Interviewer: Which surface does the binder cover? The target is a coenzyme Q-binding COQ10 START domain-containing protein from Robiginitomaculum sp., and the starting design is a 73-residue minibinder.

Target: MSSRHVFRHMPFAADDLHNLAWEVLDYPKFINFITSVRILSSTQTTMRAEVRVRYKVLRESFITDVTRDLQTGEIFVKLARGPLRKLENNWRFHILSDGSTLLEFWVDYAFAVPWLGKIFKNKQARAEDTILNAFEARAKQRFNRVDDSNPISSTLAEEIKTLQRVTQ

Starting design: MEEFPREFMDEFAREFGLSEERKNHPLDALLDIARLDAPKENGIPPTDESNQKYAGAPFVLMLVLNRIIKDAQ

This is the structural model for those sequences.
């Protein structure tokens, strides 16, 4: 079992990033190990989705239940069926004072074979970075920046540090 | 102990450059690949292109290994 929070400053509006994360049918277009996503059922705030993944000849699939809070923009994902004993993850979109977003992503997982968790822990950060890099690259393709050409100010940097402390 | 389809092991060995000896030890081969930290081989930090090249390896490989080992138990 492993859990970790990742924070990424992104110069995009929180609503835009929320919509990007919610639109799971778009994922195969920009997350290279996802080959397809099928929505099995949905409402305005929930969906059940089948995700198929591939690396070369290696293939797996899993079904997730996804919910969102329309007030906060938070997205929660829970494994409904798949090879893991547990998979939960969460997207939070913290609006910063300049209109940009501090994206928070966390995942809590457990393999059915526990010692595999120890091996994956050494690779987890790279897998998370890959997803978040792809997510940010897709956002750059789709949305207008809200924080144009600035280094992060000392005030914004302090705001980010505060969020990292209180949300963990 | 674990039985893998021969076609899978042939394709797997070709994709990862495994020797014929390694094909007789498929779990060990899969575990070695799961431990592989590719961009580090040259001492260069991962890049966006390098991340894309290896993006699915740890996640998908771990999912596949987890299922195969669990099913063998």

Designer: A largely hydrophobic patch, where the target's helical W115, L116, I119 and F120 lie near strand residues Y55 and L58, with charged K56, E60, K123 and R126 around them. The binder's helix 3 supplies most contacts. All structures and binding effects here are computed, and none is measured.

Interviewer: What does M62->Q do to the binder?

Designer: It is predicted to bind worse. M62, in helix 3, rests against the target's F111, I119 and F120, and the variant has no reliable placement. A polar amide may suit those greasy neighbours poorly in this arrangement.

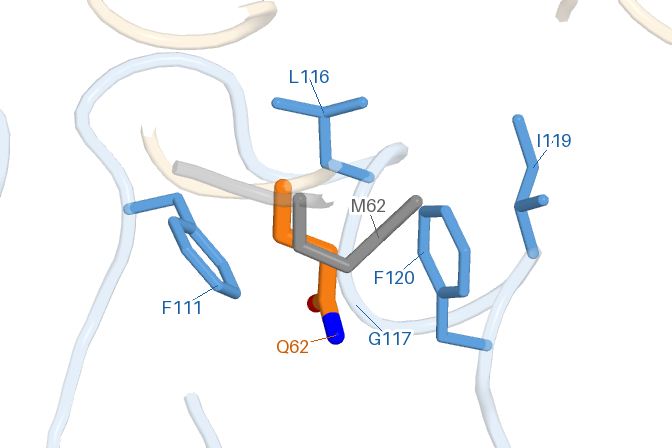
M62->Q near the target's F111, I119 and F120, with the old side chain gray, the new one orange and target residues blue. Dashes in these pictures mark polar contacts in a single prediction; the text goes by what most predictions agree on, which may be fewer bonds.

Interviewer: And L65->F, a turn further along?

Designer: That is expected to reduce affinity. The leucine meets the target's L116, while phenylalanine leaves the binding position uncertain. Perhaps the rigid ring fits less well.

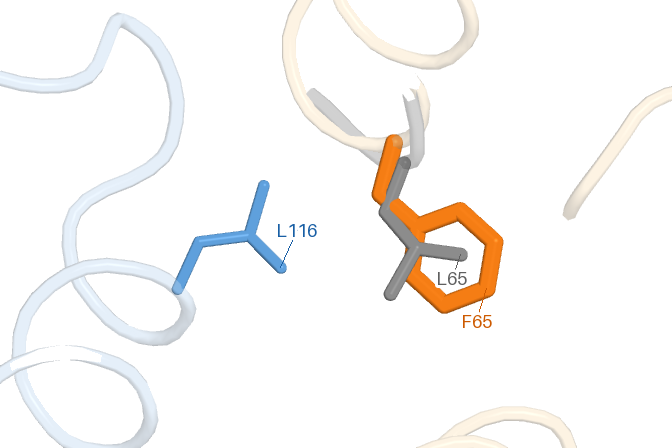
L65->F beside the target's L116.

Interviewer: What about A34->S in helix 2?

Designer: The modelled interface deteriorates. The alanine only grazes the target's I119 and K123, and serine yields no dependable arrangement. Such faint contacts hardly explain the loss.

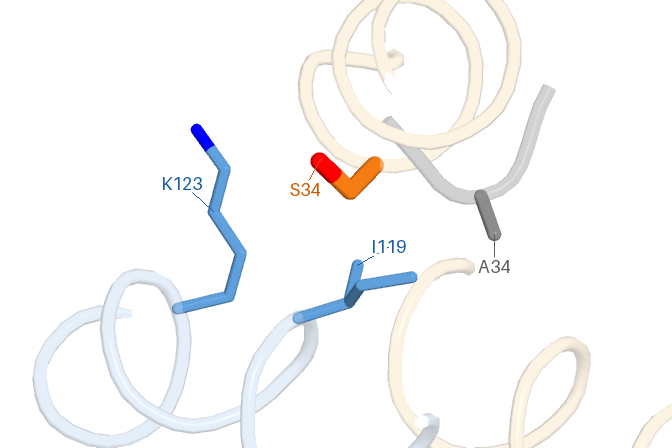
A34->S near the target's I119 and K123.

Interviewer: How does L63->Y + L65->A fare?

Designer: It is predicted to bind worse, with no trustworthy placement. Originally L63 lies against the target's E60, P83 and L84, and L65 against L116. Tyrosine might crowd its site or alanine leave a gap, but their effects cannot be separated.

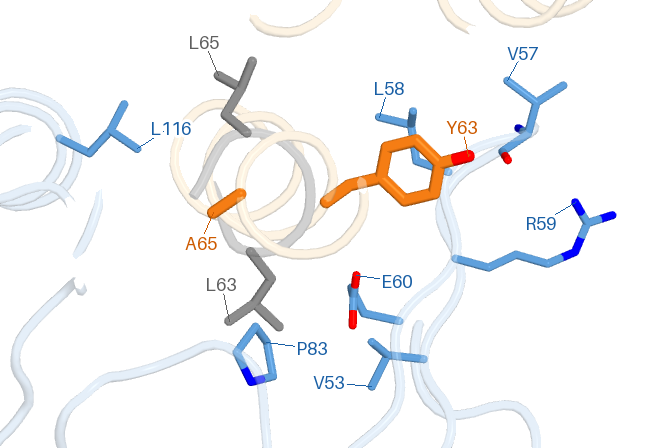
L63->Y + L65->A laid onto the earlier design's pose, with target residues including E60, P83 and L116.

Interviewer: What happens with P58->F in helix 3?

Designer: It is expected to enhance affinity greatly. Proline touches the target's F120 and K123; phenylalanine keeps these and adds I119. The ring probably covers more hydrophobic surface, and replacing proline may steady the helix. Elsewhere, binder L27 replaces L31 against the target's W115, and binder E49 and Q52 gain hydrogen bonds to the target's N32 and F30. This becomes the best design so far.

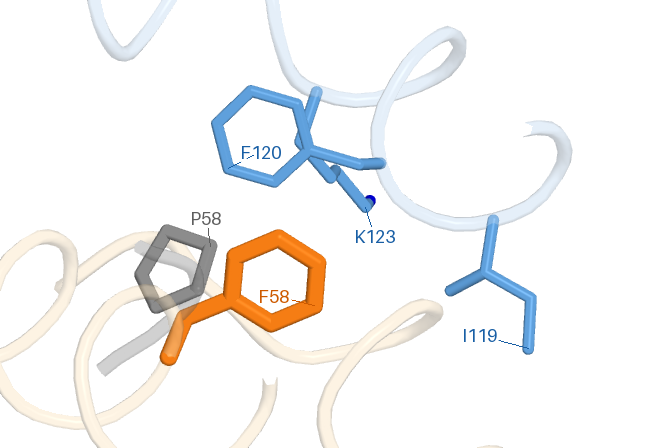
P58->F beside the target's I119, F120 and K123.

Interviewer: With that carried forward, what about neighbouring A57->S?

Designer: The modelled interface deteriorates, so alanine stays. Both residues contact the target's Y55, but binder E49 loses its hydrogen bond to N32. A hydroxyl may be less welcome against the ring than a plain methyl.

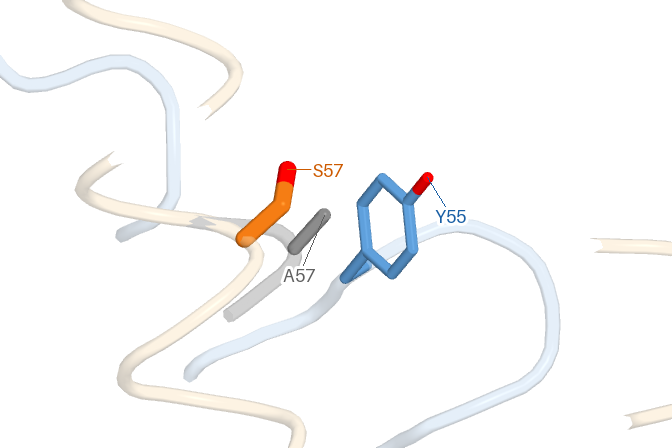
A57->S beside the target's Y55.

Interviewer: And M1->S?

Designer: Predicted binding is about the same. Neither residue at this terminal loop position keeps contact with the target.

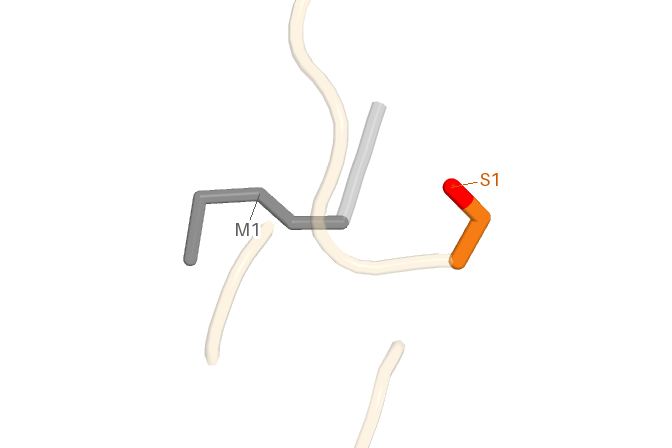
M1->S, with no target residue close enough to draw.

Interviewer: What does L30->F do in helix 2?

Designer: Expected affinity hardly changes. Leucine just brushes the target's L116, and phenylalanine finds no lasting partner, so the extra bulk seems to go unused.

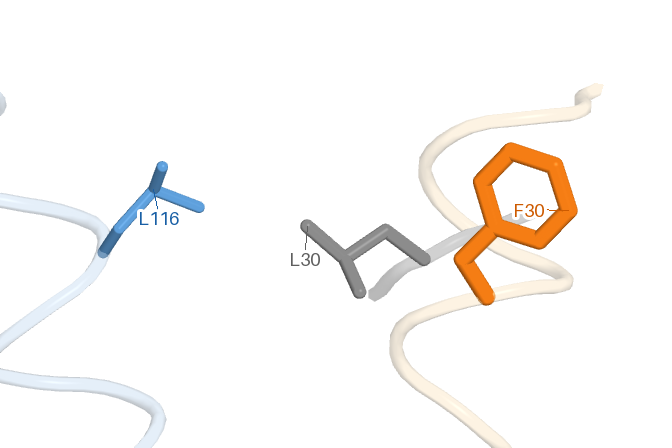
L30->F near the target's L116.

Interviewer: How about F59->V in helix 3?

Designer: The modelled interface holds roughly level. Phenylalanine contacts the target's F33 and F120, while valine keeps only F120. A smaller hydrophobic residue apparently suffices in this design.

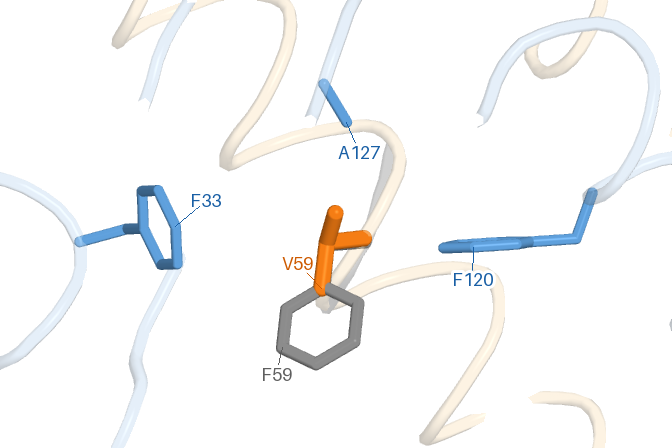
F59->V near the target's F33, F120 and A127.

Interviewer: And F12->W + L27->G?

Designer: The variant is predicted to bind about as well. F12 in helix 1 gives up the target's Y55, and L27 in helix 2 gives up W115, with neither replacement making steady contact. Those contacts seem dispensable in this pose.

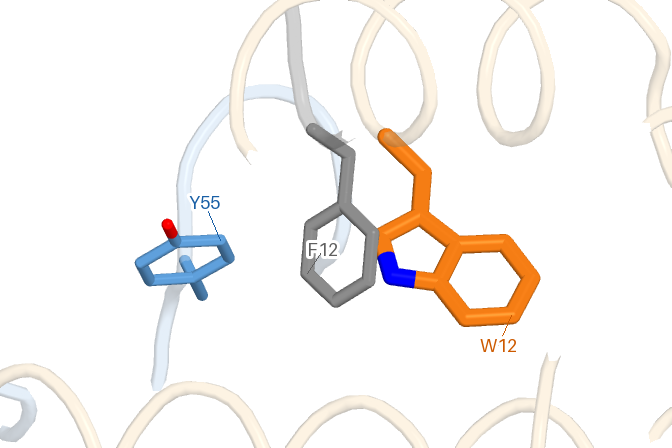
F12->W near the target's Y55.

Interviewer: What does L65->D bring?

Designer: It is expected to reduce affinity sharply. Leucine now only skims the target's L116, yet aspartate leaves no credible placement. Charge beside a hydrophobic surface is probably costly. Taken with the other mutations here, this suggests that leucine's shape and greasiness both matter.

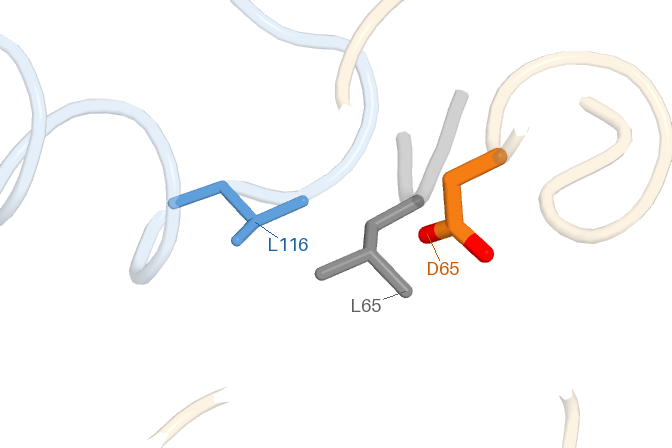
L65->D laid onto the earlier design's pose, near the target's L116.

Interviewer: And L61->M, also in helix 3?

Designer: Predicted binding is essentially unchanged. Methionine, similarly sized and nonpolar, preserves the contact with the target's L58. The best design so far still carries only P58->F.

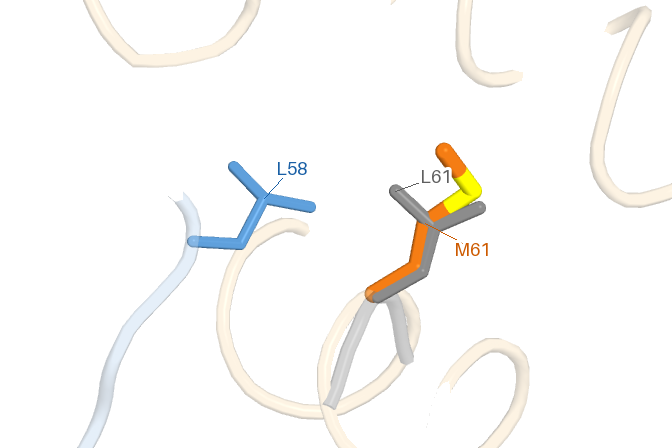
L61->M beside the target's L58.

Interviewer: What comes of K53->A + M62->Q?

Designer: The modelled interface improves greatly, and the binder shifts its pose. In helix 3, K53 lightly touches the target's N32 and Y55, and alanine only Y55. Q62 retains methionine's contacts with F111 and F120 but releases L116 and I119. Binder F8 leaves the target's L58 for W115 and I119, and binder F4 also reaches I119.

Alone, M62->Q is predicted to weaken the starting design, so its effect may depend on F58, A53 or the new pose. Neither mutation can take the credit separately. Both are carried forward into the best design so far.

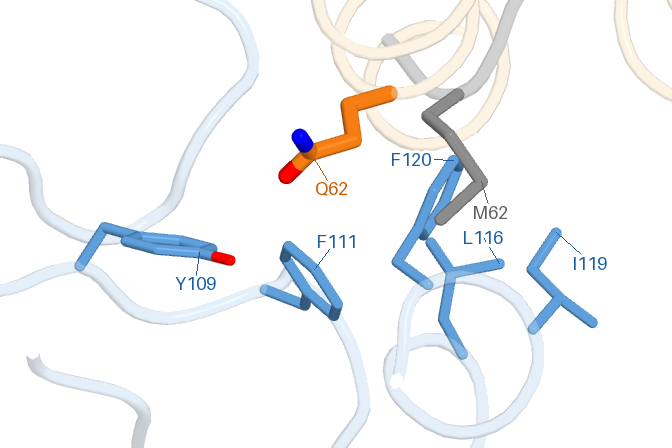
M62->Q among the target's Y109, F111, L116, I119 and F120.

Interviewer: How does E15->R + N51->D fare?

Designer: It is predicted to bind far worse. Position 15, in helix 1, trades a faint contact with the target's W115 for one with E60. In helix 3, N51's hydrogen bond to the target's R126 becomes a salt bridge, and contact with T130 persists. However, binder F16, P26 and D28 lose the target's W115, L58 and K56, respectively.

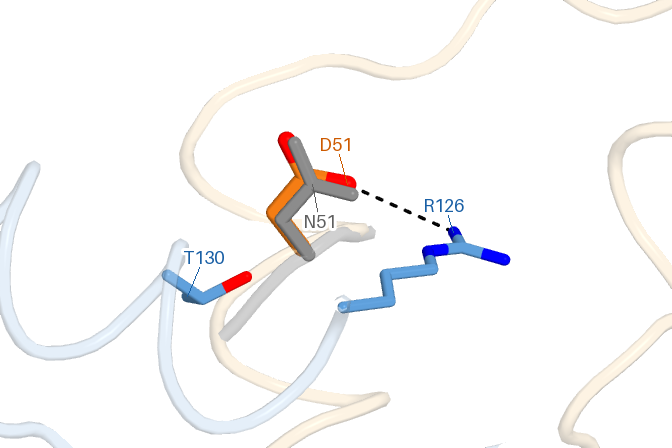
N51->D beside the target's R126 and T130.

Interviewer: And N51->D alone?

Designer: This too is expected to reduce affinity greatly, so the loss does not require E15->R. The salt bridge to the target's R126 forms again, while binder P26 loses L58 and binder D28 loses its salt bridge with K56. The new charge pair may pull the binder out of position, or fail to repay the cost of shedding water.

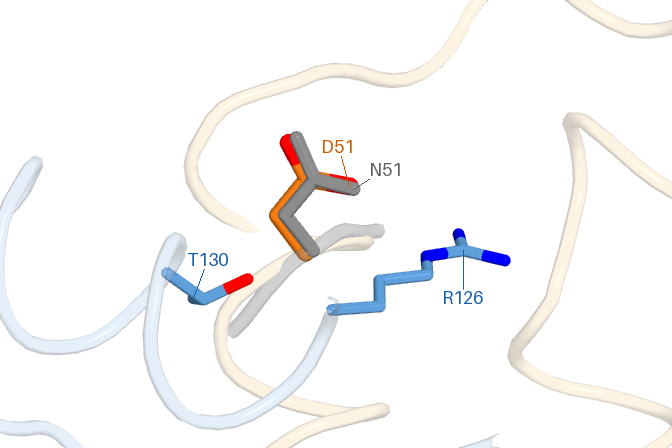
N51->D on its own, with the target's R126 and T130.

Interviewer: What about L30->F + K70->L?

Designer: The modelled interface deteriorates badly. Position 30 loses a marginal contact with the target's I119. K70, late in helix 3, hydrogen-bonds to the backbone of the target's G82 and touches P83; leucine spreads over P83, L84, R85 and A112 but cannot make that bond. Binder F4 and F8 also leave the target's helix. The earlier neutral prediction for L30->F casts suspicion on K70->L, but it comes from a different pose, so blame remains uncertain.

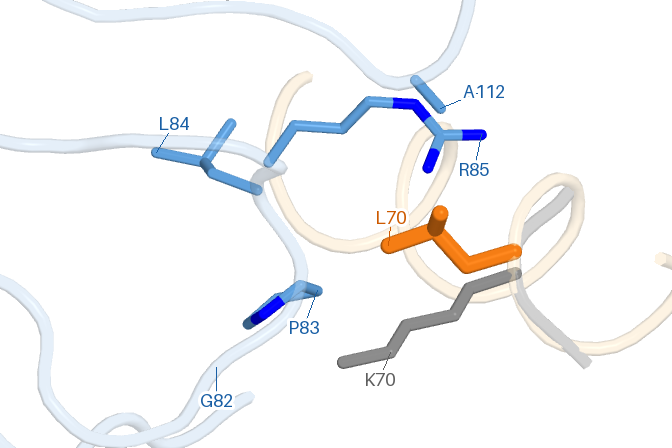
K70->L beside the target's G82, P83, L84, R85 and A112.

Interviewer: And H25->E in helix 2?

Designer: It is predicted to bind much the same, so histidine stays. Either side chain lies against the target's V57, though binder P26 loses L58. The position seems to tolerate a charge.

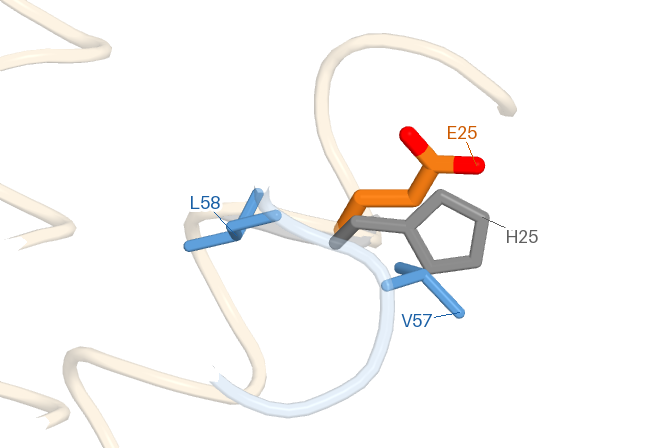
H25->E near the target's V57 and L58.

Interviewer: Which design is best overall?

Designer: The one with K53->A + P58->F + M62->Q. It is predicted to bind far better than the start, with a confidently modelled interface.

Final design: MEEFPREFMDEFAREFGLSEERKNHPLDALLDIARLDAPKENGIPPTDESNQAYAGAFFVLQLVLNRIIKDAQ

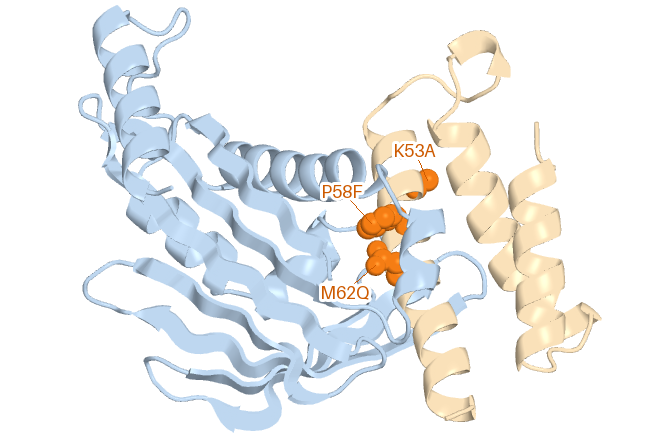
The final complex, with the target pale blue, the binder pale orange and side chains that differ from the start as orange spheres.

Interviewer: So what does this target want from a binder?

Designer: The predictions favor a mostly hydrophobic helix 3: an aromatic F58 against the target's F120 and K123, a small A57 against Y55, and leucine at 65 near L116 and F120. Binder V60 and L63 cover the target's strands and loops, while phenylalanines in helix 1 cover W115 and I119, though neither group is probed in isolation. Q62 is favored in combination with A53 and F58.

Around this core, the predictions favor a neutral N51 at the target's R126, and keeping binder D28 paired with K56 and probably binder K70 bonded to G82. They argue against serine at binder positions 34 and 57, a ring or negative charge at 65, and aspartate at 51, where a new salt bridge comes with losses elsewhere.